Editing a nanobody against ribosomal protein uL10

The target is large ribosomal subunit protein uL10 from Gammaproteobacteria.

Target sequence: MGLNLTSKQEIVAEIADVASKAYSLVAAEYHGLTVAHLTQLHARARENGVYLRVVKNTLARRALADTEFKAAEEKLVGPLVLAFSMEYPGAAARLWRDFFKENDKISTDIVKFVSISGEVLAGSEFERVAKLPTKEEGISMLMSCMLAPVAKLARTLDAVRQSKEAA

Starting nanobody, numbered sequentially along the chain: QVQLQESGGGLVQPGGSLRLSCAASGSTSSISRMGWYRQDPGKGRELVALIASSGYTAYAGSVKGRFTISRDNAKNTVYLEMSSLKPEDTAVYYCNAGTLEGYPYRDAFWGQGTQVTVSS

A model of the two together, with the target as the first chain:
Amino acid sequence: MGLNLTSKQEIVAEIADVASKAYSLVAAEYHGLTVAHLTQLHARARENGVYLRVVKNTLARRALADTEFKAAEEKLVGPLVLAFSMEYPGAAARLWRDFFKENDKISTDIVKFVSISGEVLAGSEFERVAKLPTKEEGISMLMSCMLAPVAKLARTLDAVRQSKEAA
Amino acid sequence: QVQLQESGGGLVQPGGSLRLSCAASGSTSSISRMGWYRQDPGKGRELVALIASSGYTAYAGSVKGRFTISRDNAKNTVYLEMSSLKPEDTAVYYCNAGTLEGYPYRDAFWGQGTQVTVSS
Repeated sequence: MGLNLTSKQEIVAEIADVASKAYSLVAAEYHGLTVAHLTQLHARARENGVYLRVVKNTLARRALADTEFKAAEEKLVGPLVLAFSMEYPGAAARLWRDFFKENDKISTDIVKFVSISGEVLAGSEFERVAKLPTKEEGISMLMSCMLAPVAKLARTLDAVRQSKEAA
Repeated sequence: QVQLQESGGGLVQPGGSLRLSCAASGSTSSISRMGWYRQDPGKGRELVALIASSGYTAYAGSVKGRFTISRDNAKNTVYLEMSSLKPEDTAVYYCNAGTLEGYPYRDAFWGQGTQVTVSS
């Protein structure tokens, strides 16, 4: 059942506001998840500064079009739940990592992509994004490497550490 | 709590222009979207235009190209520039503000409404 035009525009506006403030986005398939799973995910999301929402892809594409997540539009395939990291870059990825630890029968393959710093990464990269430092330290380090792939980020962090030690 | 103060309504001839303003006060730091709705005689309220804090805008099909919404975040004020007004635009126009706190938008705040009348 589709929403009327007014409701769709309001949803697009809400997601666009979230996306304009978010550090990263993790997208996962949700149709294999129970109501109990989704309920726990929403509760954990609120506790950990993650905005979590099931949204139709056509609305998500419109919402992301003028944001740093624009490149993710082409990855919006199938029924997805979107998790935006509102407080620090790894928040949404950690939400999913912890969810999979608690629910080991659910495949991590349901994570379809991660978007961060204007880039779109394969879904499997969510585990590496979850390992990024906490908000204070991680934001500083991530901003210095913000357009790099995760592998490039690791090399950049090593160079920064070596530079500080030489001083 | 957010309070909304609307102004700028009135009587105008077809083809004329008006500018509606809505200033928000109170707990304004949580406001995300602001917008304008109108209530036609005999109908419920419908969205006219909205603007998100991100800059995303949307318009009802019937006003697209004629109305422009804009926002001054420093003043917490939203504007609706209405041009090429038609008798069908006659309605009470309401300012609306939503917050990003709570999922979905937990609170929506409404102004008192301002009458726009387009007639010869």

All structures and outcomes here are computed rather than measured, so read any effect on binding as a plausible guess.

1. What does A52->I + Y56->I do in the binder's CDR2? Prediction: It ranks worse than the starting design, which remains the parent sequence. Binder A52 only grazes target A13 and D17, while binder Y56 lies against target V12, A13 and A16 and hydrogen-bonds to R62. The variant has no reliable placement on the target. Isoleucine may crowd position 52 or be a poor substitute for the ring at 56.

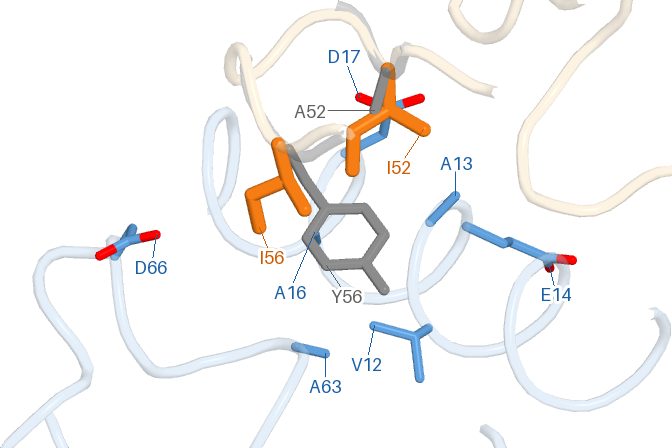
A52->I + Y56->I laid onto the parent's pose near target A13, A16 and D17, with old side chains gray, new ones orange and target residues blue. Here and below, any dashes link polar atoms that lie close in one sampled model; the text goes by what most predictions agree on, which may be fewer bonds.

2. How does L50->R + Y105->I, in CDR2 and CDR3, fare? Prediction: The pair ranks worse than the parent sequence and is dropped. Binder L50 rests against target E10 and A13, and binder Y105 against target E14. Arginine might seem suited to these acidic neighbors, but the new contacts are uncertain, and either edit could be responsible.

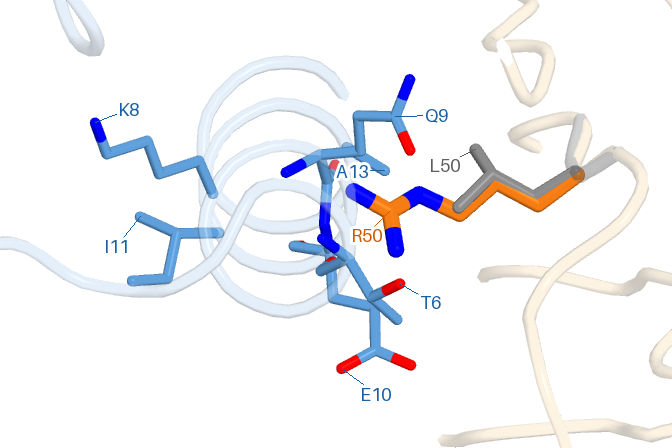
L50->R laid onto the parent's pose beside target Q9, E10 and A13.

3. What follows from S32->F alone, in CDR1? Prediction: This edit ranks worse and is not kept. The binder's small serine sits against target D17, whereas the phenylalanine variant cannot be placed with confidence. A bulky, nonpolar ring probably fits poorly so near a carboxylate.

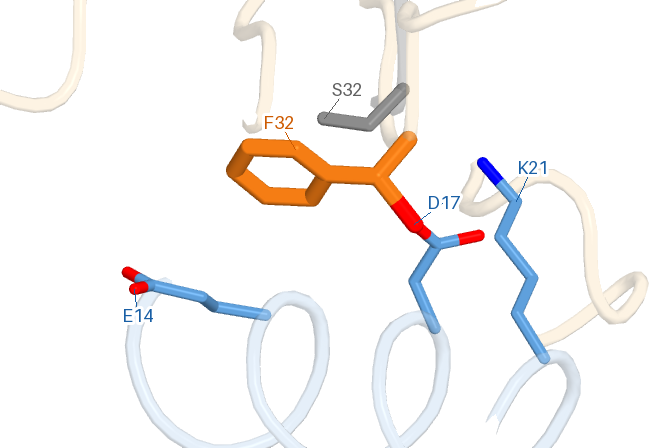
S32->F with target E14, D17 and K21.

4. Where does S53->G + Y56->H, both in CDR2, rank? Prediction: Worse, so the parent sequence stands. Binder S53 hydrogen-bonds to target D17 through both backbone and side chain. Glycine has no hydroxyl to offer, and histidine at 56 has less reach than tyrosine toward target R62. Either loss could matter, though the variant's pose is too uncertain to tell.

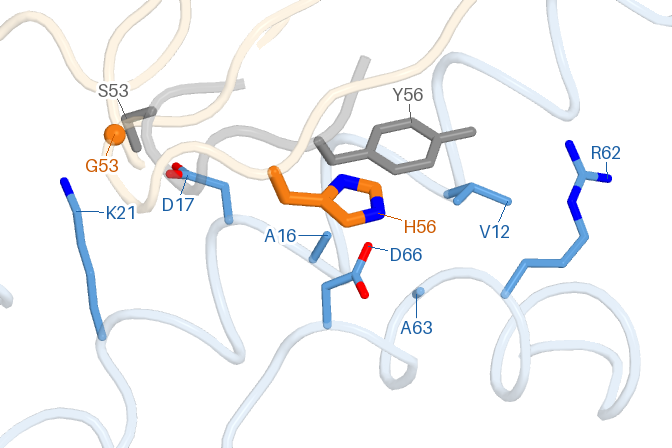
S53->G + Y56->H with target V12, A16, D17, K21 and R62.

5. What is the effect of R33->L + S54->G, in CDR1 and CDR2? Prediction: The design ranks better and becomes the parent sequence. Binder R33 only brushes target D17, but L33 settles against target A13. Binder G54 gives up the serine's backbone hydrogen bond to target D17 and lightly touches D17 and S20. Nearby, binder A52 closes onto target D17 and binder S53 gains a hydrogen bond to target K21, while binder A58 loosens from target Q9. A nonpolar leucine plausibly suits the alanine on the target helix, and glycine may let the loop adjust, but their shares cannot be separated.

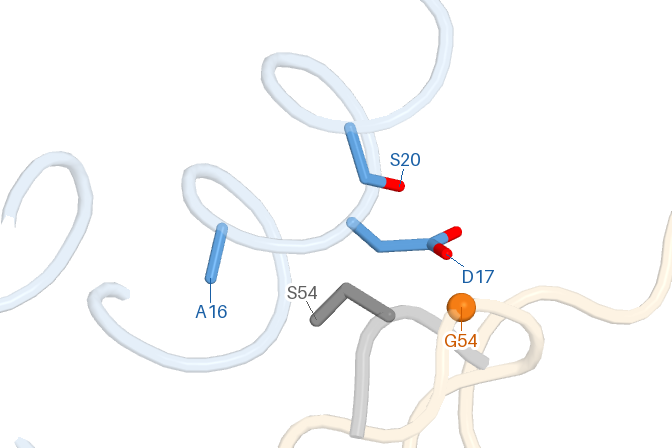
S54->G with target A16, D17 and S20.

6. What happens with A58->D in CDR2? Prediction: It ranks better, and the edit joins the parent sequence. The alanine hardly reaches target Q9. Aspartate lies against that glutamine, hydrogen-bonds to it and forms a salt bridge with target R62. As this is a lone edit, the gain belongs to D58, probably because a short carboxylate can serve both the amide and the positive charge.

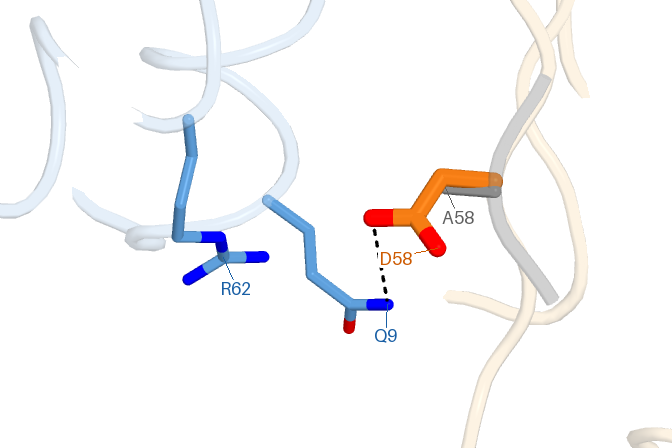
A58->D with target Q9 and R62.

7. How does L33->R + A108->E, in CDR1 and CDR3, compare? Prediction: It ranks far worse than the parent sequence and is discarded. Binder L33 contacts target A13, and binder A108 just reaches target L3. With both made charged, no dependable pose emerges. Losing the leucine contact may hurt, but the starting design docks with R33, so the arginine cannot simply be given all the blame.

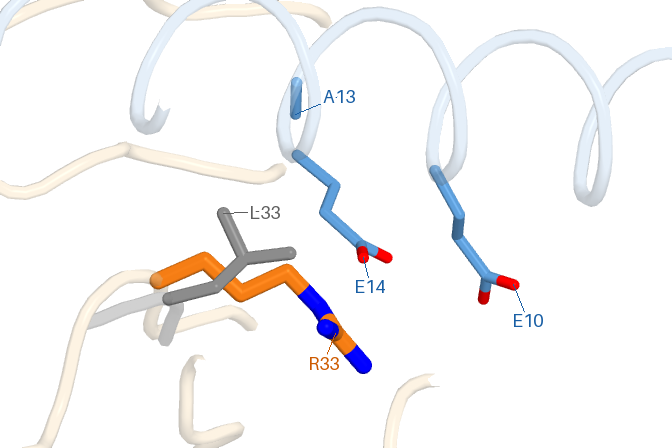
L33->R with target E10, A13 and E14.

8. What comes of P104->Y + Y105->N in CDR3? Prediction: This pair ranks far better and is carried into the parent sequence. Binder P104 has no consistent contact, whereas Y104 lies against target R46. Binder Y105 by now only skims target N4, and its replacement finds no lasting partner. The pose shifts: binder framework residue Y37 meets target M1, and binder Y103 leaves target H42 for Y51 and M86. An aromatic ring is a good partner for arginine, and removing proline may free the loop, so the gain may reflect the whole rearrangement.

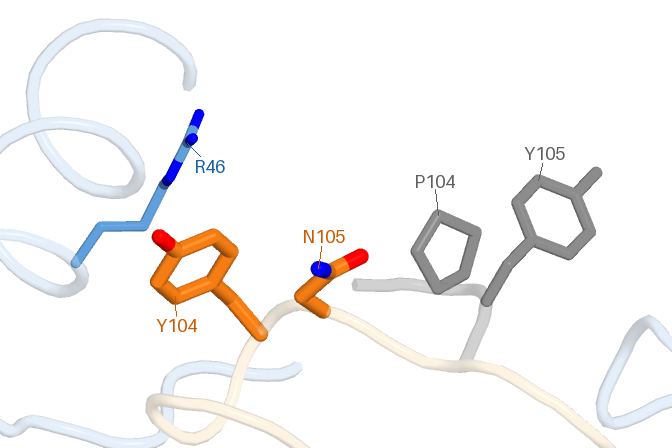
P104->Y + Y105->N near target R46, with the old binder laid onto the new pose.

9. What does D58->L + Y104->G, in CDR2 and CDR3, do? Prediction: The variant ranks far worse, leaving the parent sequence unchanged. Leucine cannot reproduce the polar bonds from binder D58 to target Q9 and R62, and glycine has no ring to lay against target R46. Both losses are plausible causes, but there is no trustworthy new pose to inspect.

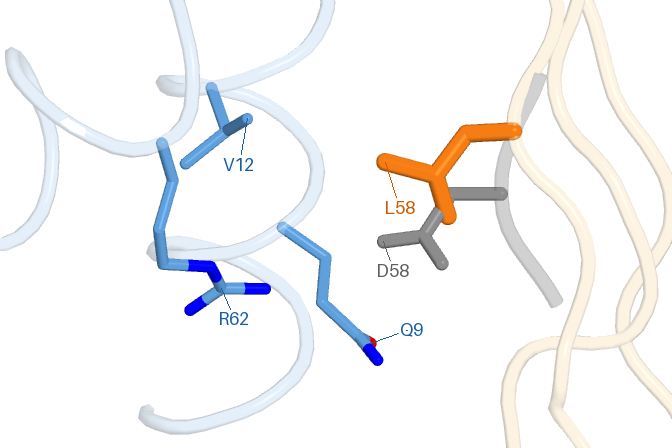
D58->L with target Q9, V12 and R62.

10. How does S53->N + L100->V, in CDR2 and CDR3, rank? Prediction: Far worse, and neither edit is kept. In the parent sequence, binder S53 hydrogen-bonds to target D17 and K21, and binder L100 nestles against target E14 and Y51. The variant's contacts are unresolved. Asparagine is still polar and valine still nonpolar, which suggests that length and shape matter at one or both sites.

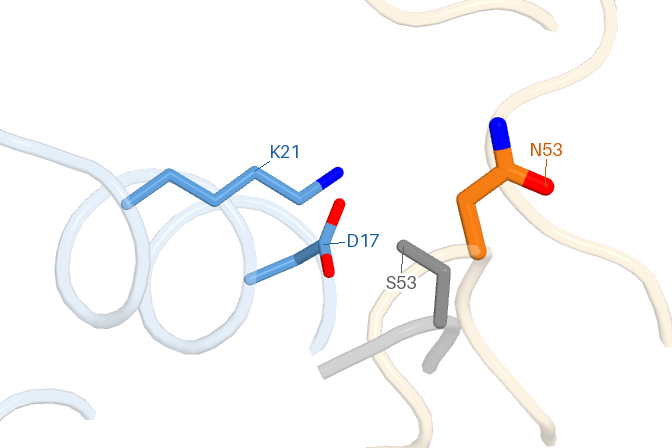
S53->N with target D17 and K21.

11. What does the CDR1 edit S32->F do in the current parent sequence? Prediction: Here it ranks far worse and is dropped. Binder S32 now only grazes target D17, yet phenylalanine again leaves the docking uncertain. A residue that makes little contact may still need to be small.

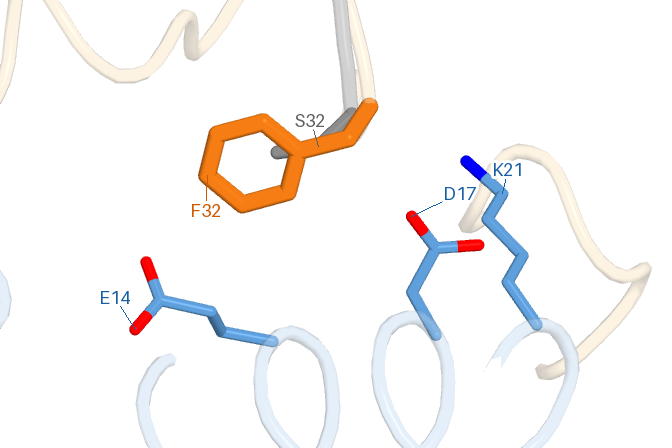
S32->F laid onto the parent's pose near target E14, D17 and K21.

12. What results from L50->Y + Y56->L within CDR2? Prediction: The exchange ranks far worse, so the parent sequence stays. Binder L50 fits against target Q9 and E10, and binder Y56 covers target V12, A13 and A16. No clear pose survives the swap. Tyrosine may be too large at 50, or leucine may cover the nonpolar patch less well than a flat ring.

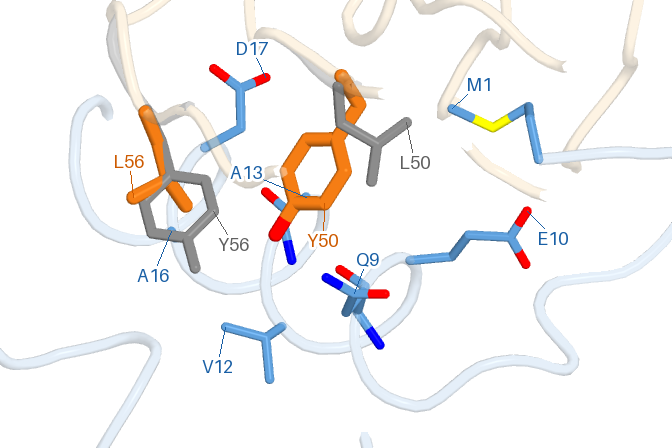
L50->Y + Y56->L laid onto the parent's pose by target Q9, E10, V12, A13 and A16.

13. How does D58->L + R106->K, in CDR2 and CDR3, fare? Prediction: It ranks far worse and is set aside. Binder R106 leans on target E14 and forms a salt bridge with it, despite the nearby positive charge of target R53. Lysine keeps the charge but changes its geometry, while leucine at 58 forfeits the bonds to target Q9 and R62. The new pose is unreliable. D58->L also appears in trial 9, making it a suspect, though neither trial isolates it.

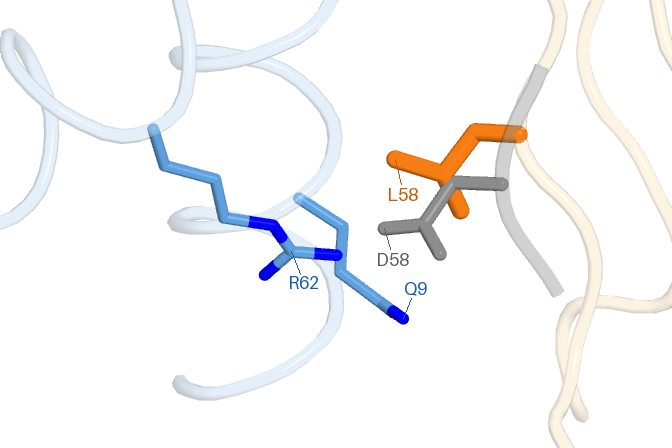
D58->L with target Q9 and R62.

14. What about Y56->V + R106->V, in CDR2 and CDR3? Prediction: The parent sequence is retained, as this variant ranks far worse. Valine offers less surface to target V12, A13 and A16 at position 56, and no charge for target E14 at 106. Either could explain why the variant finds no convincing placement.

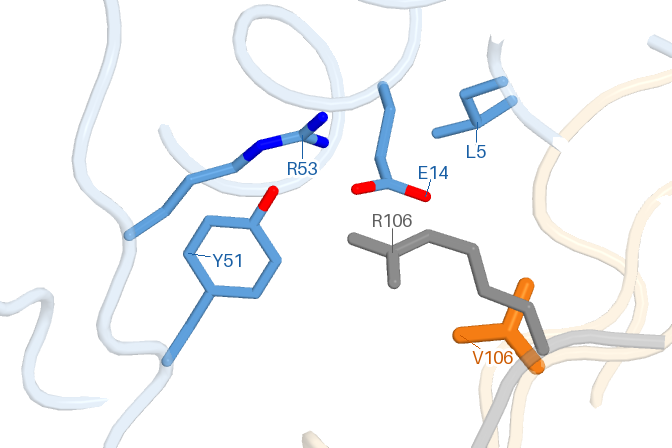
R106->V laid onto the parent's pose near target E14, Y51 and R53.

15. What is the effect of L100->G alone, in CDR3? Prediction: It ranks far worse and is not adopted. The leucine's contacts with target E14 and Y51 vanish, and glycine makes no stable ones. The pose shifts, with binder Y103 leaving target M86 to touch E14 and hydrogen-bond to D17. Binder L33 loses target E14, and binder Y37 loses target M1. The leucine therefore seems to help hold the wider interface in position.

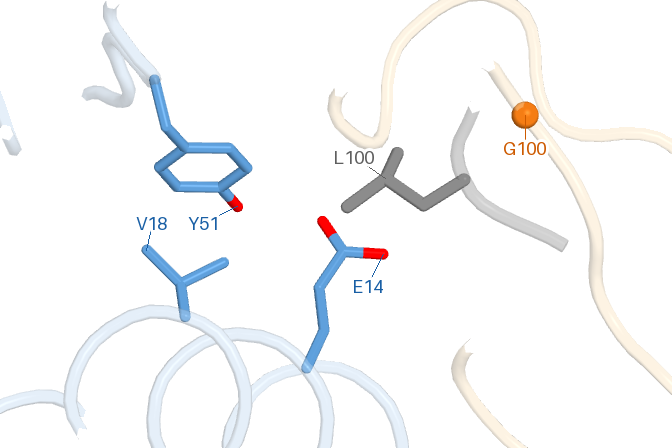
L100->G with target E14, V18 and Y51.

The best design overall comes from trial 8 and carries R33->L + S54->G + A58->D + P104->Y + Y105->N. It ranks far better than the start, and its interface is predicted with confidence.

Final sequence: QVQLQESGGGLVQPGGSLRLSCAASGSTSSISLMGWYRQDPGKGRELVALIASGGYTDYAGSVKGRFTISRDNAKNTVYLEMSSLKPEDTAVYYCNAGTLEGYYNRDAFWGQGTQVTVSS

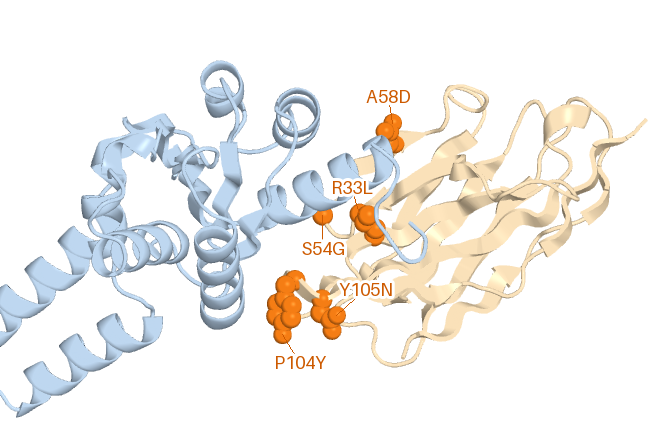
The whole final complex, with the target pale blue, the binder pale orange and side chains that differ from the start as orange spheres.

The predictions favor a binder that matches the mixed chemistry of the target helix from Q9 to K21. Binder L33, L50 and Y56 supply nonpolar and aromatic surface, while binder Y37 hydrogen-bonds to target E10. Around target D17, they favor small binder residues at 32, 52, 53 and 54, with S53 also bonding to target K21. The clearest single gain is aspartate at binder 58, facing target Q9 and R62.

In CDR3, the favored design has leucine at 100 against target E14 and Y51, tyrosine at 103 against target Y51 and M86, tyrosine at 104 against target R46, and arginine at 106 paired with target E14. Single edits argue against phenylalanine at binder 32 and glycine at 100. Paired edits argue, less directly, against enlarging binder 50, 52 or 53, or replacing Y56, D58, Y104 or R106.